The target was the DUF2442 domain-containing protein from Bacillaceae.

Target sequence: MKITAVFACRTFKLIMEVNHVEYWLLDMKEFLRNDEGKFSELRDDVNTILSLRISEISGTLVWSNGVNFDTAVLVENSMNVDFLLGRDK

Starting minibinder sequence: MKISEKELKKYFKKIIDKVFESTNDLKQYFLAILANLVEFFMSVDSFKKILLDKLFDKLEKIKNVAGNKKEFRDELKKQLK

Modelled complex:
């Protein structure tokens, strides 16, 4: 399971491309609703959420404040949105 | 309804142009458009979802054949005429 591309919204949502073909939506405000410290910055600070990148070393998502997550944890808490893409049409 | 189809198309054209200026390549442009459409989908009623479905149906197909951001934008705008 590999995150192959990402986009972060000013609304604290992420779109993740998984294995080049799957698209997943993660709501960071909901995912991190009970978190504190540096994790809470990812639901409250626009500059932090927009610093999102894919680490060339680990292949995980990282932010400027040093937070990262296991890819499986991110996907487990996300909603698949492939059904929107008209692949059977 | 509070917003006409014409006004909604104009809104999407504005998003398409704004996102074009803020993204570096085709993949990022596609993801940014997808993100905006998904967010709009989560916030609107079923009538507006029918119009969104037309855009979603074309989005990935256009991404797969467009060679760059400009071609992607031009084809996507054709869907809004």
């Amino acid at each position: 399971m590999k995150i192959t591309a990402v986009f972060a919204c000013r609304t604290f949502k992420l779109i993740m491309e998984v294995n080049h073909v799957e698209y997943w939506l993660l709501d960071m405000k909901e995912f991190l609703r009970n978190d504190e410290g540096k994790f809470s910055e990812l639901r409250d600070d626009v500059n932090t959420i927009l610093s999102l990148r894919i680490s060339e070393i680990s292949g995980t998502l990282v932010w400027s404040n040093g937070v990262n997550f296991d890819t499986a944890v991110l996907v487990e808490n996300s909603m698949n949105v492939d059904f929107l893409l008209g692949r059977d049409k | 309804m509070k917003i006409s189809e014409k006004e909604l198309k104009k809104y999407f054209k504005k998003i398409i142009d704004k996102v074009f200026e803020s993204t570096n390549d085709l993949k990022q442009y596609f993801l940014a458009i997808l993100a905006n459409l998904v967010e709009f989908f989560m916030s609107v009623d079923s009538f507006k979802k029918i119009l969104l479905d037309k855009l979603f149906d074309k989005l990935e197909k256009i991404k797969n054949v467009a060679g760059n951001k400009k071609e992607f934008r031009d084809e996507l705008k054709k869907q809004l005429k």

All structures and binding outcomes described here were computed, and none was measured.

## Variant 1

A35L/D53S/F56M changed binder A35, in helix 2 against target F7, and two helix 3 residues: D53, clear of the target, and F56, against target L84. The combination was predicted to improve binding and became the parent sequence. L35 reached target F7, C9, K13, L14 and I15, M56 kept L84, and S53 stayed clear. Binder V38 traded target L25 for L84, while binder D57 and E60 gained target G86 and L85, respectively. Leucine plausibly filled space that alanine left empty, though its contribution was not isolated.

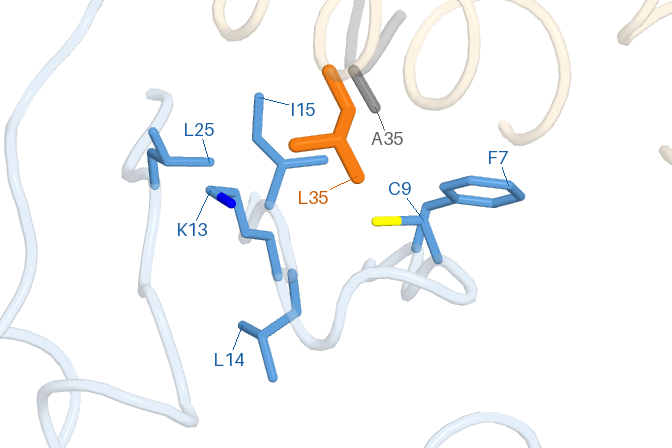
A35L beside target F7, C9, K13, L14 and I15, with the old side chain gray, the new one orange and target residues blue. Each close-up shows one of several predicted models, with close polar atoms joined by dashes; the text counts only contacts that most of the models share.

## Variant 2

V38Q/K61R replaced binder V38, which rested on target V81 and L84, and K61, which grazed target G86. A much weaker binder was expected. No reliable complex emerged, perhaps because glutamine's polar amide suited those nonpolar neighbours poorly.

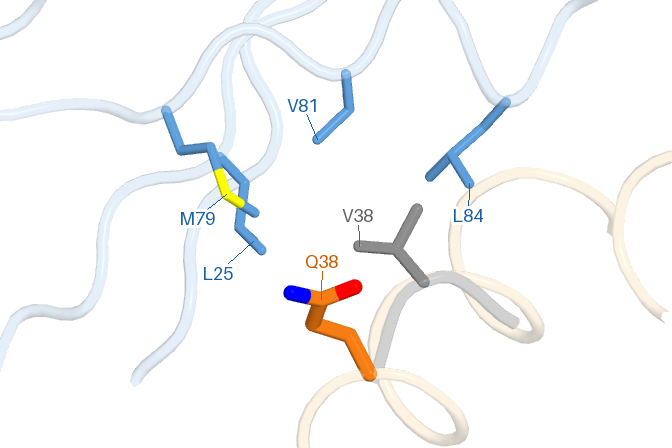
V38Q near target L25, M79, V81 and L84.

## Variant 3

F30E/L31A/L35K altered helix 2, where F30 touched target Y23, L31 spanned target A5, V6, F7, I15 and Y23, and L35 lay between target F7 and I15. These substitutions were predicted to impair binding severely, and the binder could not be placed with confidence. Shrinking one hydrophobic side chain and charging its neighbours probably dismantled the binding face.

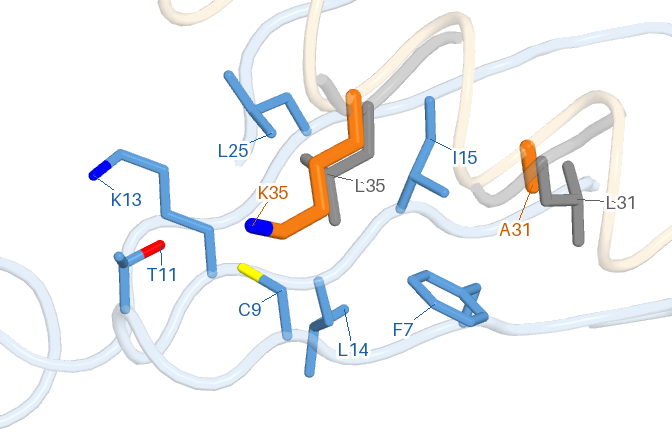
L31A/L35K on the parent's pose, near target F7, C9, K13 and I15.

## Variant 4

In L34D/D57S/E60K, binder L34 had contacted target I15 and Y23, while D57 and E60 had formed salt bridges with target K89 and R87. The variant was expected to be a far weaker binder. Its docking was uncertain, but burying an aspartate or losing the charge pairs could each have been responsible.

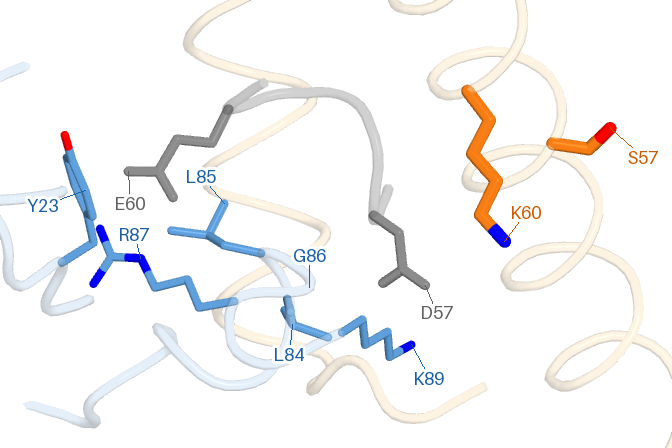
D57S/E60K on the parent's pose, near target L85, R87 and K89.

## Variant 5

L59F enlarged a helix 3 residue that had no lasting contact with the target. This was predicted to improve binding, and it was carried forward. F59 reached target L85, although binder D57 lost target G86. The longer aromatic side chain apparently bridged a gap to a hydrophobic partner.

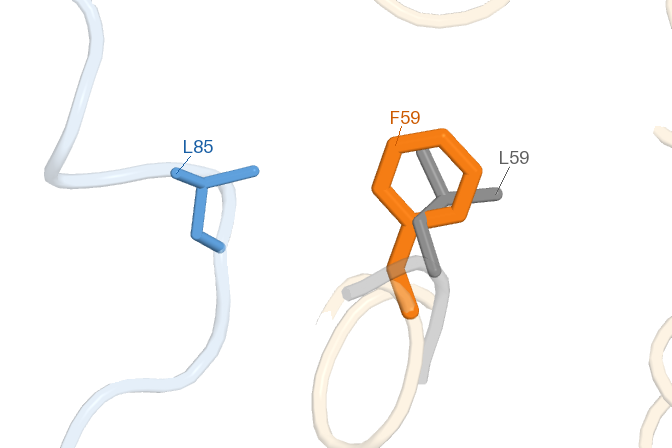
L59F beside target L85.

## Variant 6

L35R replaced the binder leucine nestled among target F7, C9, K13, L14 and I15. On its own, it was predicted to impair binding sharply, leaving no dependable binding mode. A long, positive side chain probably fitted badly in a largely nonpolar site bordered by a lysine.

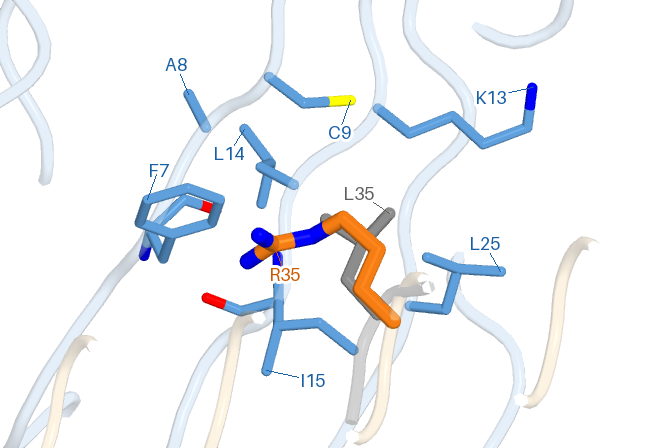
L35R on the parent's pose, near target F7, C9, K13 and I15.

## Variant 7

K49I changed a helix 3 lysine that stood clear of the target. The result was expected to be a much weaker binder. Yet I49 touched target F83, and binder L34 and L52 gained target L84. These contacts did not explain the decline; extra hydrophobic contact was no guarantee of a better prediction.

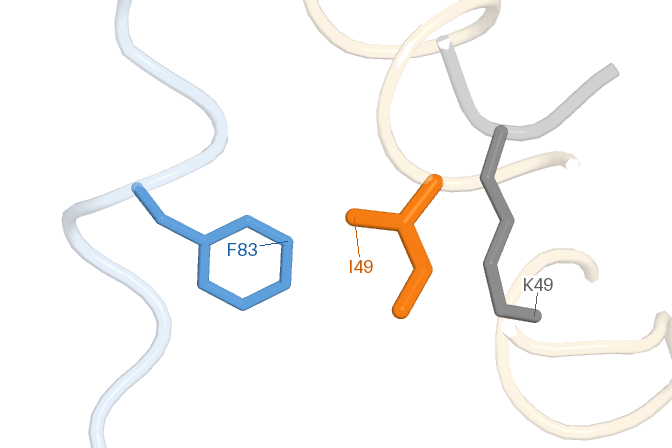
K49I beside target F83.

## Variant 8

E39K/F41M/D57E involved binder E39, hydrogen-bonded to target T11 and paired with K13; F41, against target F83 and L84; and D57, then only brushing target L85 and G86. Together they were predicted to impair binding greatly. The binder moved: K39 met target Y23 and L85, M41 disengaged, and E57 paired with target R10. Binder Q28 lost its hydrogen bond to the target V6 backbone. Charge repulsion from target K13 may have helped drive the rearrangement.

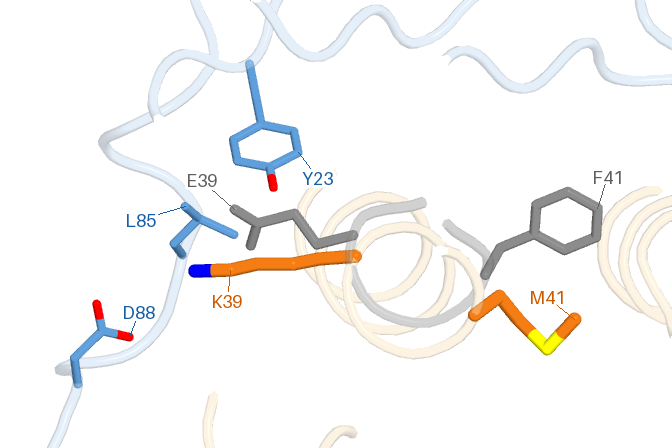
E39K/F41M near target Y23, L85 and D88, with the parent laid onto the variant's pose.

## Variant 9

L31Q/V38M/E39Q changed binder L31, spread over target A5 to F7, I15 and Y23; V38, on target V81 and L84; and E39, partner of target T11 and K13. A far weaker binder was expected, with no trustworthy placement. Making L31 polar and neutralizing E39 were both plausible causes.

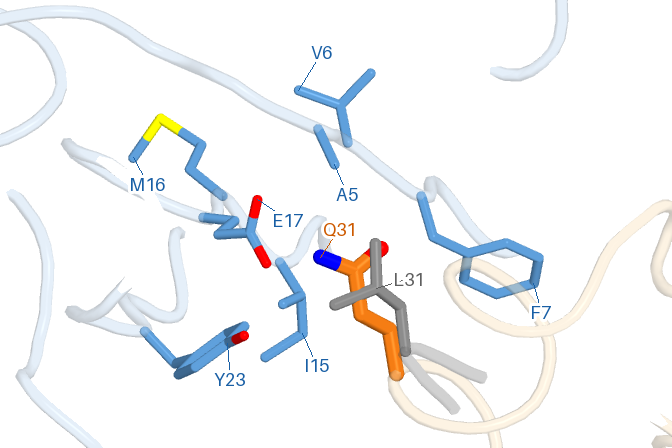
L31Q on the parent's pose, near target A5, F7, I15 and Y23.

## Variant 10

F30V/A32L/F41R replaced binder F30, against target Y23 and L85; A32, against target F7; and F41, against target F83 and L84. The set was predicted to impair binding heavily. No convincing complex formed, possibly because both aromatic rings were gone and a charge faced a hydrophobic patch.

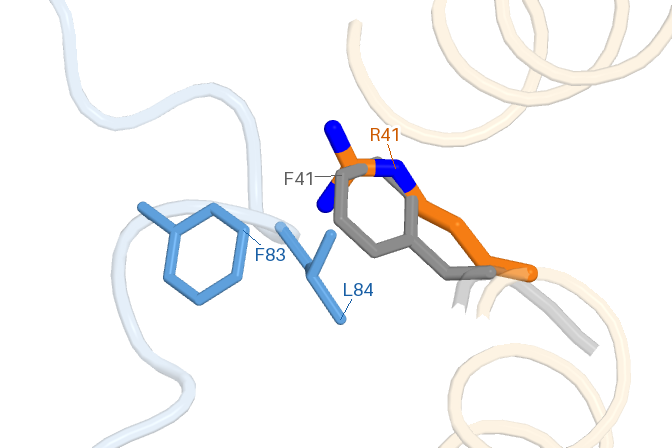
F41R near target F83 and L84.

## Variant 11

In K27R/F30V/V38I, binder K27 had touched target A5 and paired with E17, F30 had covered target Y23 and L85, and V38 had met target V81 and L84. This variant was expected to be a much weaker binder. R27 kept the salt bridge and hydrogen-bonded to the target T4 backbone, and I38 kept its partners. However, V30 fell out of contact, binder Q28 lost its hydrogen bond, and binder L34 and L35 each gave up some packing. The missing ring at position 30 was a likely contributor.

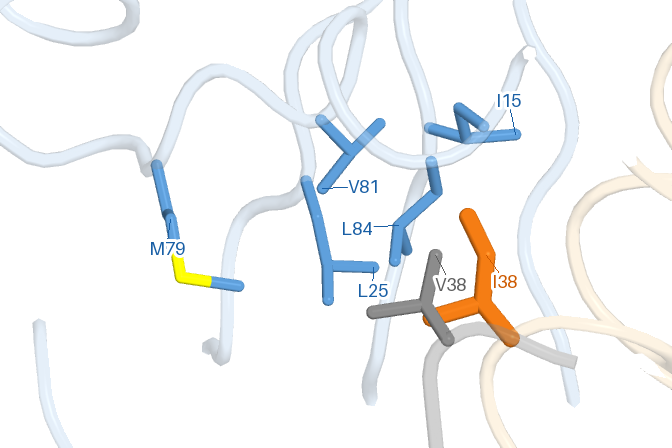
V38I near target I15, L25, V81 and L84.

## Variant 12

F30R/A32I/L34M altered binder F30, on target Y23 and L85; A32, on target F7; and L34, on target I15, Y23 and L85. It was predicted to impair binding. The binder repositioned, with R30 just skimming target E17, I32 retaining F7 and M34 losing L85. Binder K27 lost its salt bridge and L35 some packing. New contacts from helices 2 and 3 to target L85 and R87 apparently did not compensate.

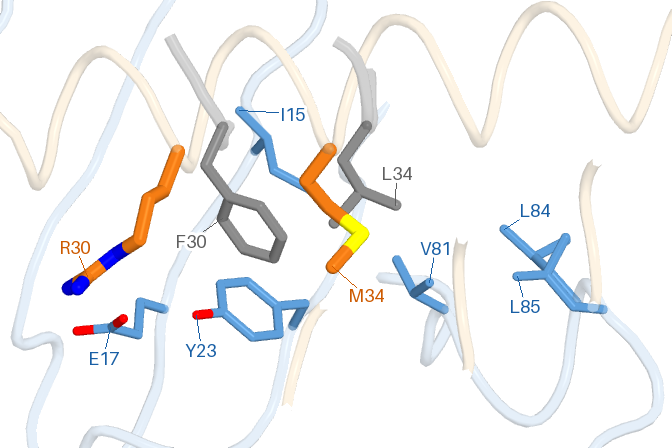
F30R/L34M near target I15, E17, Y23 and L85.

## Variant 13

F41L exchanged the binder ring lying against target F83 and L84 for a smaller aliphatic side chain. A considerably weaker binder was expected. L41 kept both partners and binder M42 gained target L25, so the contacts alone offered no explanation. Phenylalanine's size and flat shape may have mattered beyond simple hydrophobicity.

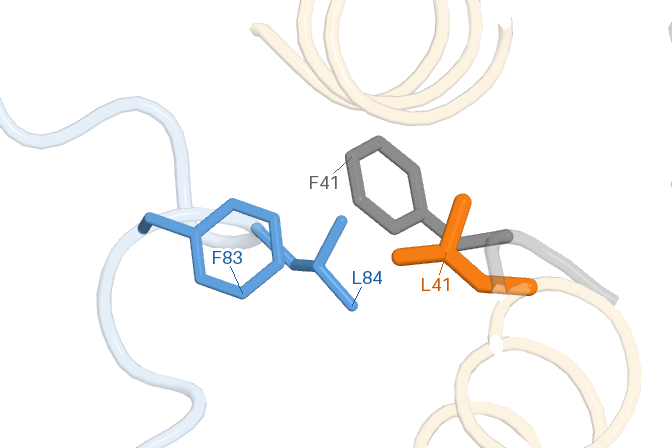
F41L beside target F83 and L84.

## Variant 14

F30W/F41I/E60N changed binder F30, touching target Y23 and L85; F41, touching target F83 and L84; and E60, touching target L85 and paired with R87. The trio was predicted to impair binding substantially. W30 kept only L85, I41 made marginal contact, and N60 disengaged. Binder Q28 and F59 also lost their partners, suggesting a broadly loosened fit.

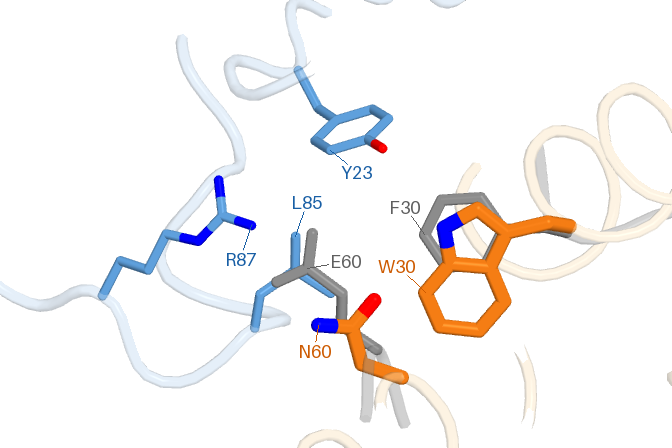
F30W/E60N near target Y23, L85 and R87.

## Variant 15

L35Y/L37N/F41Y replaced binder L35, in the site around target F7 and I15; L37, away from the target; and F41, on target F83 and L84. The variant was expected to be a far weaker binder and could not be docked reliably. Tyrosine may have been too bulky or polar at either site, or asparagine may have destabilized the helix.

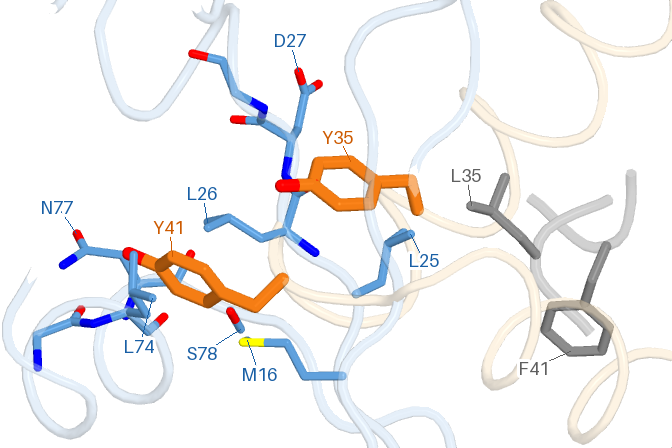
L35Y/F41Y on the parent's pose, with target M16, L25, M28, V73 and L74.

## Variant 16

G67T/K81Q changed two binder loop residues, neither in regular contact with the target. The pair was predicted to improve binding and entered the parent sequence. Both new residues stayed clear, but binder K61 gained a hydrogen bond to the target K89 backbone. Any effect was presumably indirect, and the contacts did not show how it arose.

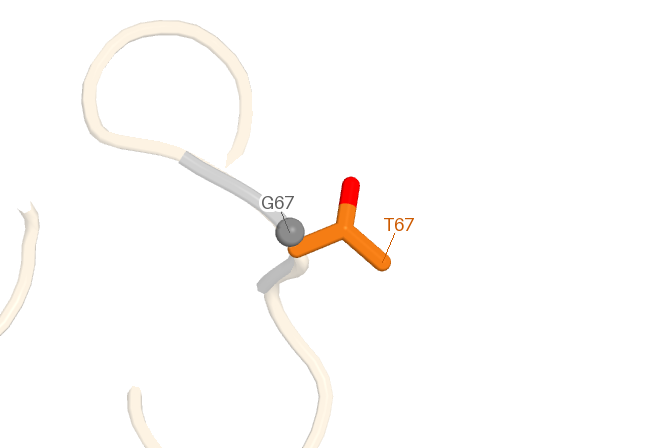
G67T, with no target residue close enough to be drawn.

## Variant 17

F41P put proline in helix 2, where phenylalanine had leaned on target F83 and L84. This was predicted to impair binding drastically, and no credible complex remained. Besides removing the aromatic ring, proline probably disturbed the helix because it lacks a backbone NH.

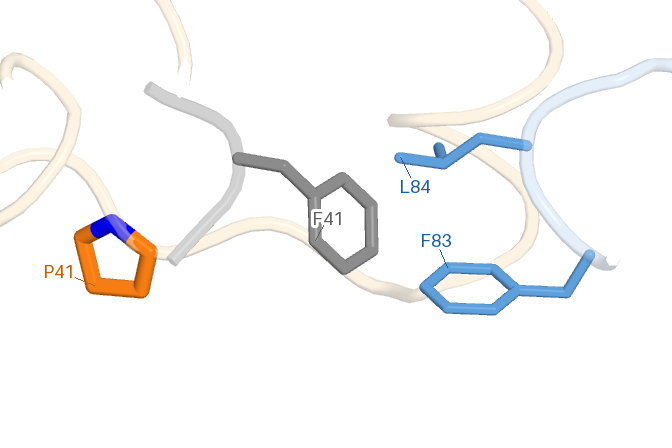
F41P on the parent's pose, near target F83 and L84.

## Variant 18

M42E replaced a binder methionine that contacted target L25 and M79. A weaker binder was expected. E42 engaged neither, and binder K61 lost its hydrogen bond, although binder L34 gained target L84. The carboxylate likely preferred water to this nonpolar patch.

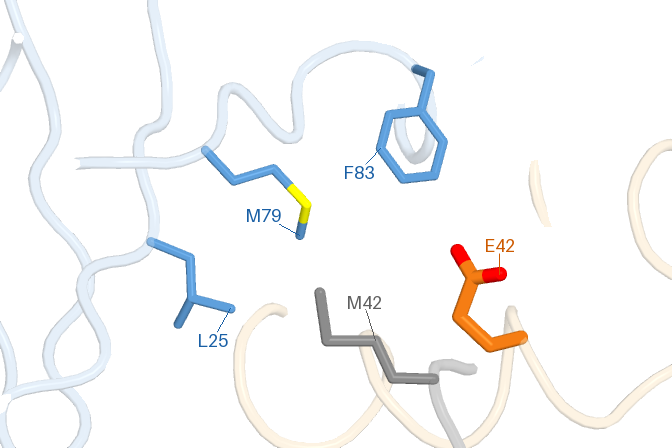
M42E near target L25, M79 and F83.

## Variant 19

K27Y/D57N removed the charges of binder K27, which touched target A5 and paired with E17, and D57, which paired with target K89. The substitutions were predicted to impair binding strongly. Y27 kept only A5, N57 merely brushed target L85 and G86, and binder K61 lost its hydrogen bond. Losing both salt bridges was the likely cause, though their shares could not be separated.

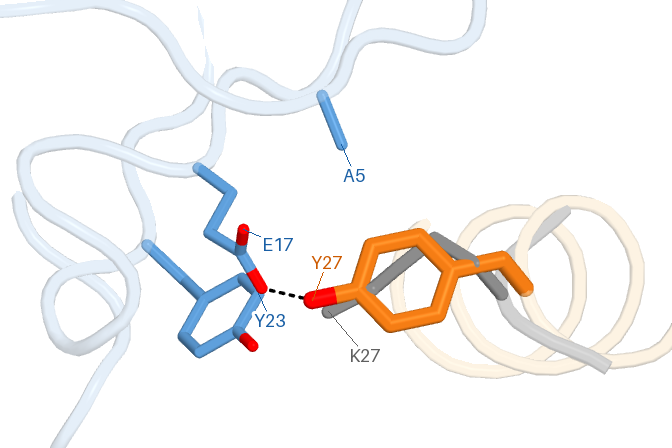
K27Y near target A5, E17 and Y23.

## What the target favored

Variant 16, carrying A35L/D53S/F56M/L59F/G67T/K81Q, was the best overall and was expected to be a much stronger binder than the starting design, with a confidently modelled interface.

Final sequence: MKISEKELKKYFKKIIDKVFESTNDLKQYFLAILLNLVEFFMSVDSFKKILLSKLMDKFEKIKNVATNKKEFRDELKKQLQ

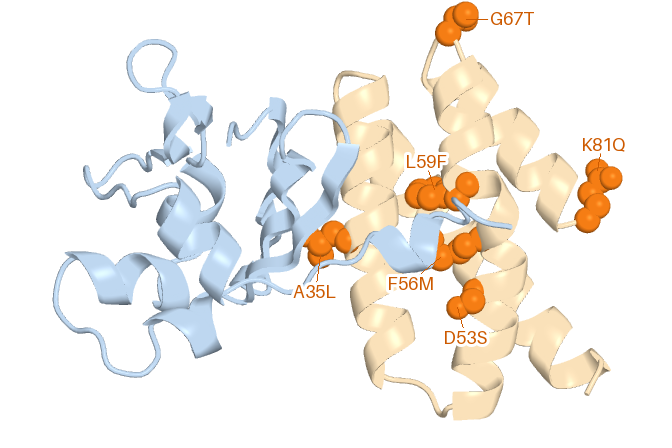
The final complex, with the target pale blue, the binder pale orange and side chains that differ from the start as orange spheres.

The predictions favored a hydrophobic face on binder helix 2: F30, L31, L34 and L35 over target F7, I15 and Y23, followed by V38, F41 and M42 against target L25, M79, V81, F83 and L84. Helix 3 extended it with M56 and F59 on target L84 and L85. Single substitutions gave the clearest support to phenylalanine at binder positions 41 and 59 and nonpolar side chains at 35 and 42.

Around this core, the predictions favored complementary charges, with binder K27, E39, D57 and E60 facing target E17, K13, K89 and R87, respectively, though these were only tested in combinations. Binder Q28 and K61 added hydrogen bonds to the target backbone. The changes to avoid, by these predictions, were charged or polar residues on the hydrophobic face, replacement of F30 or F41, loss of the salt bridges, proline within helix 2 and isoleucine in place of K49.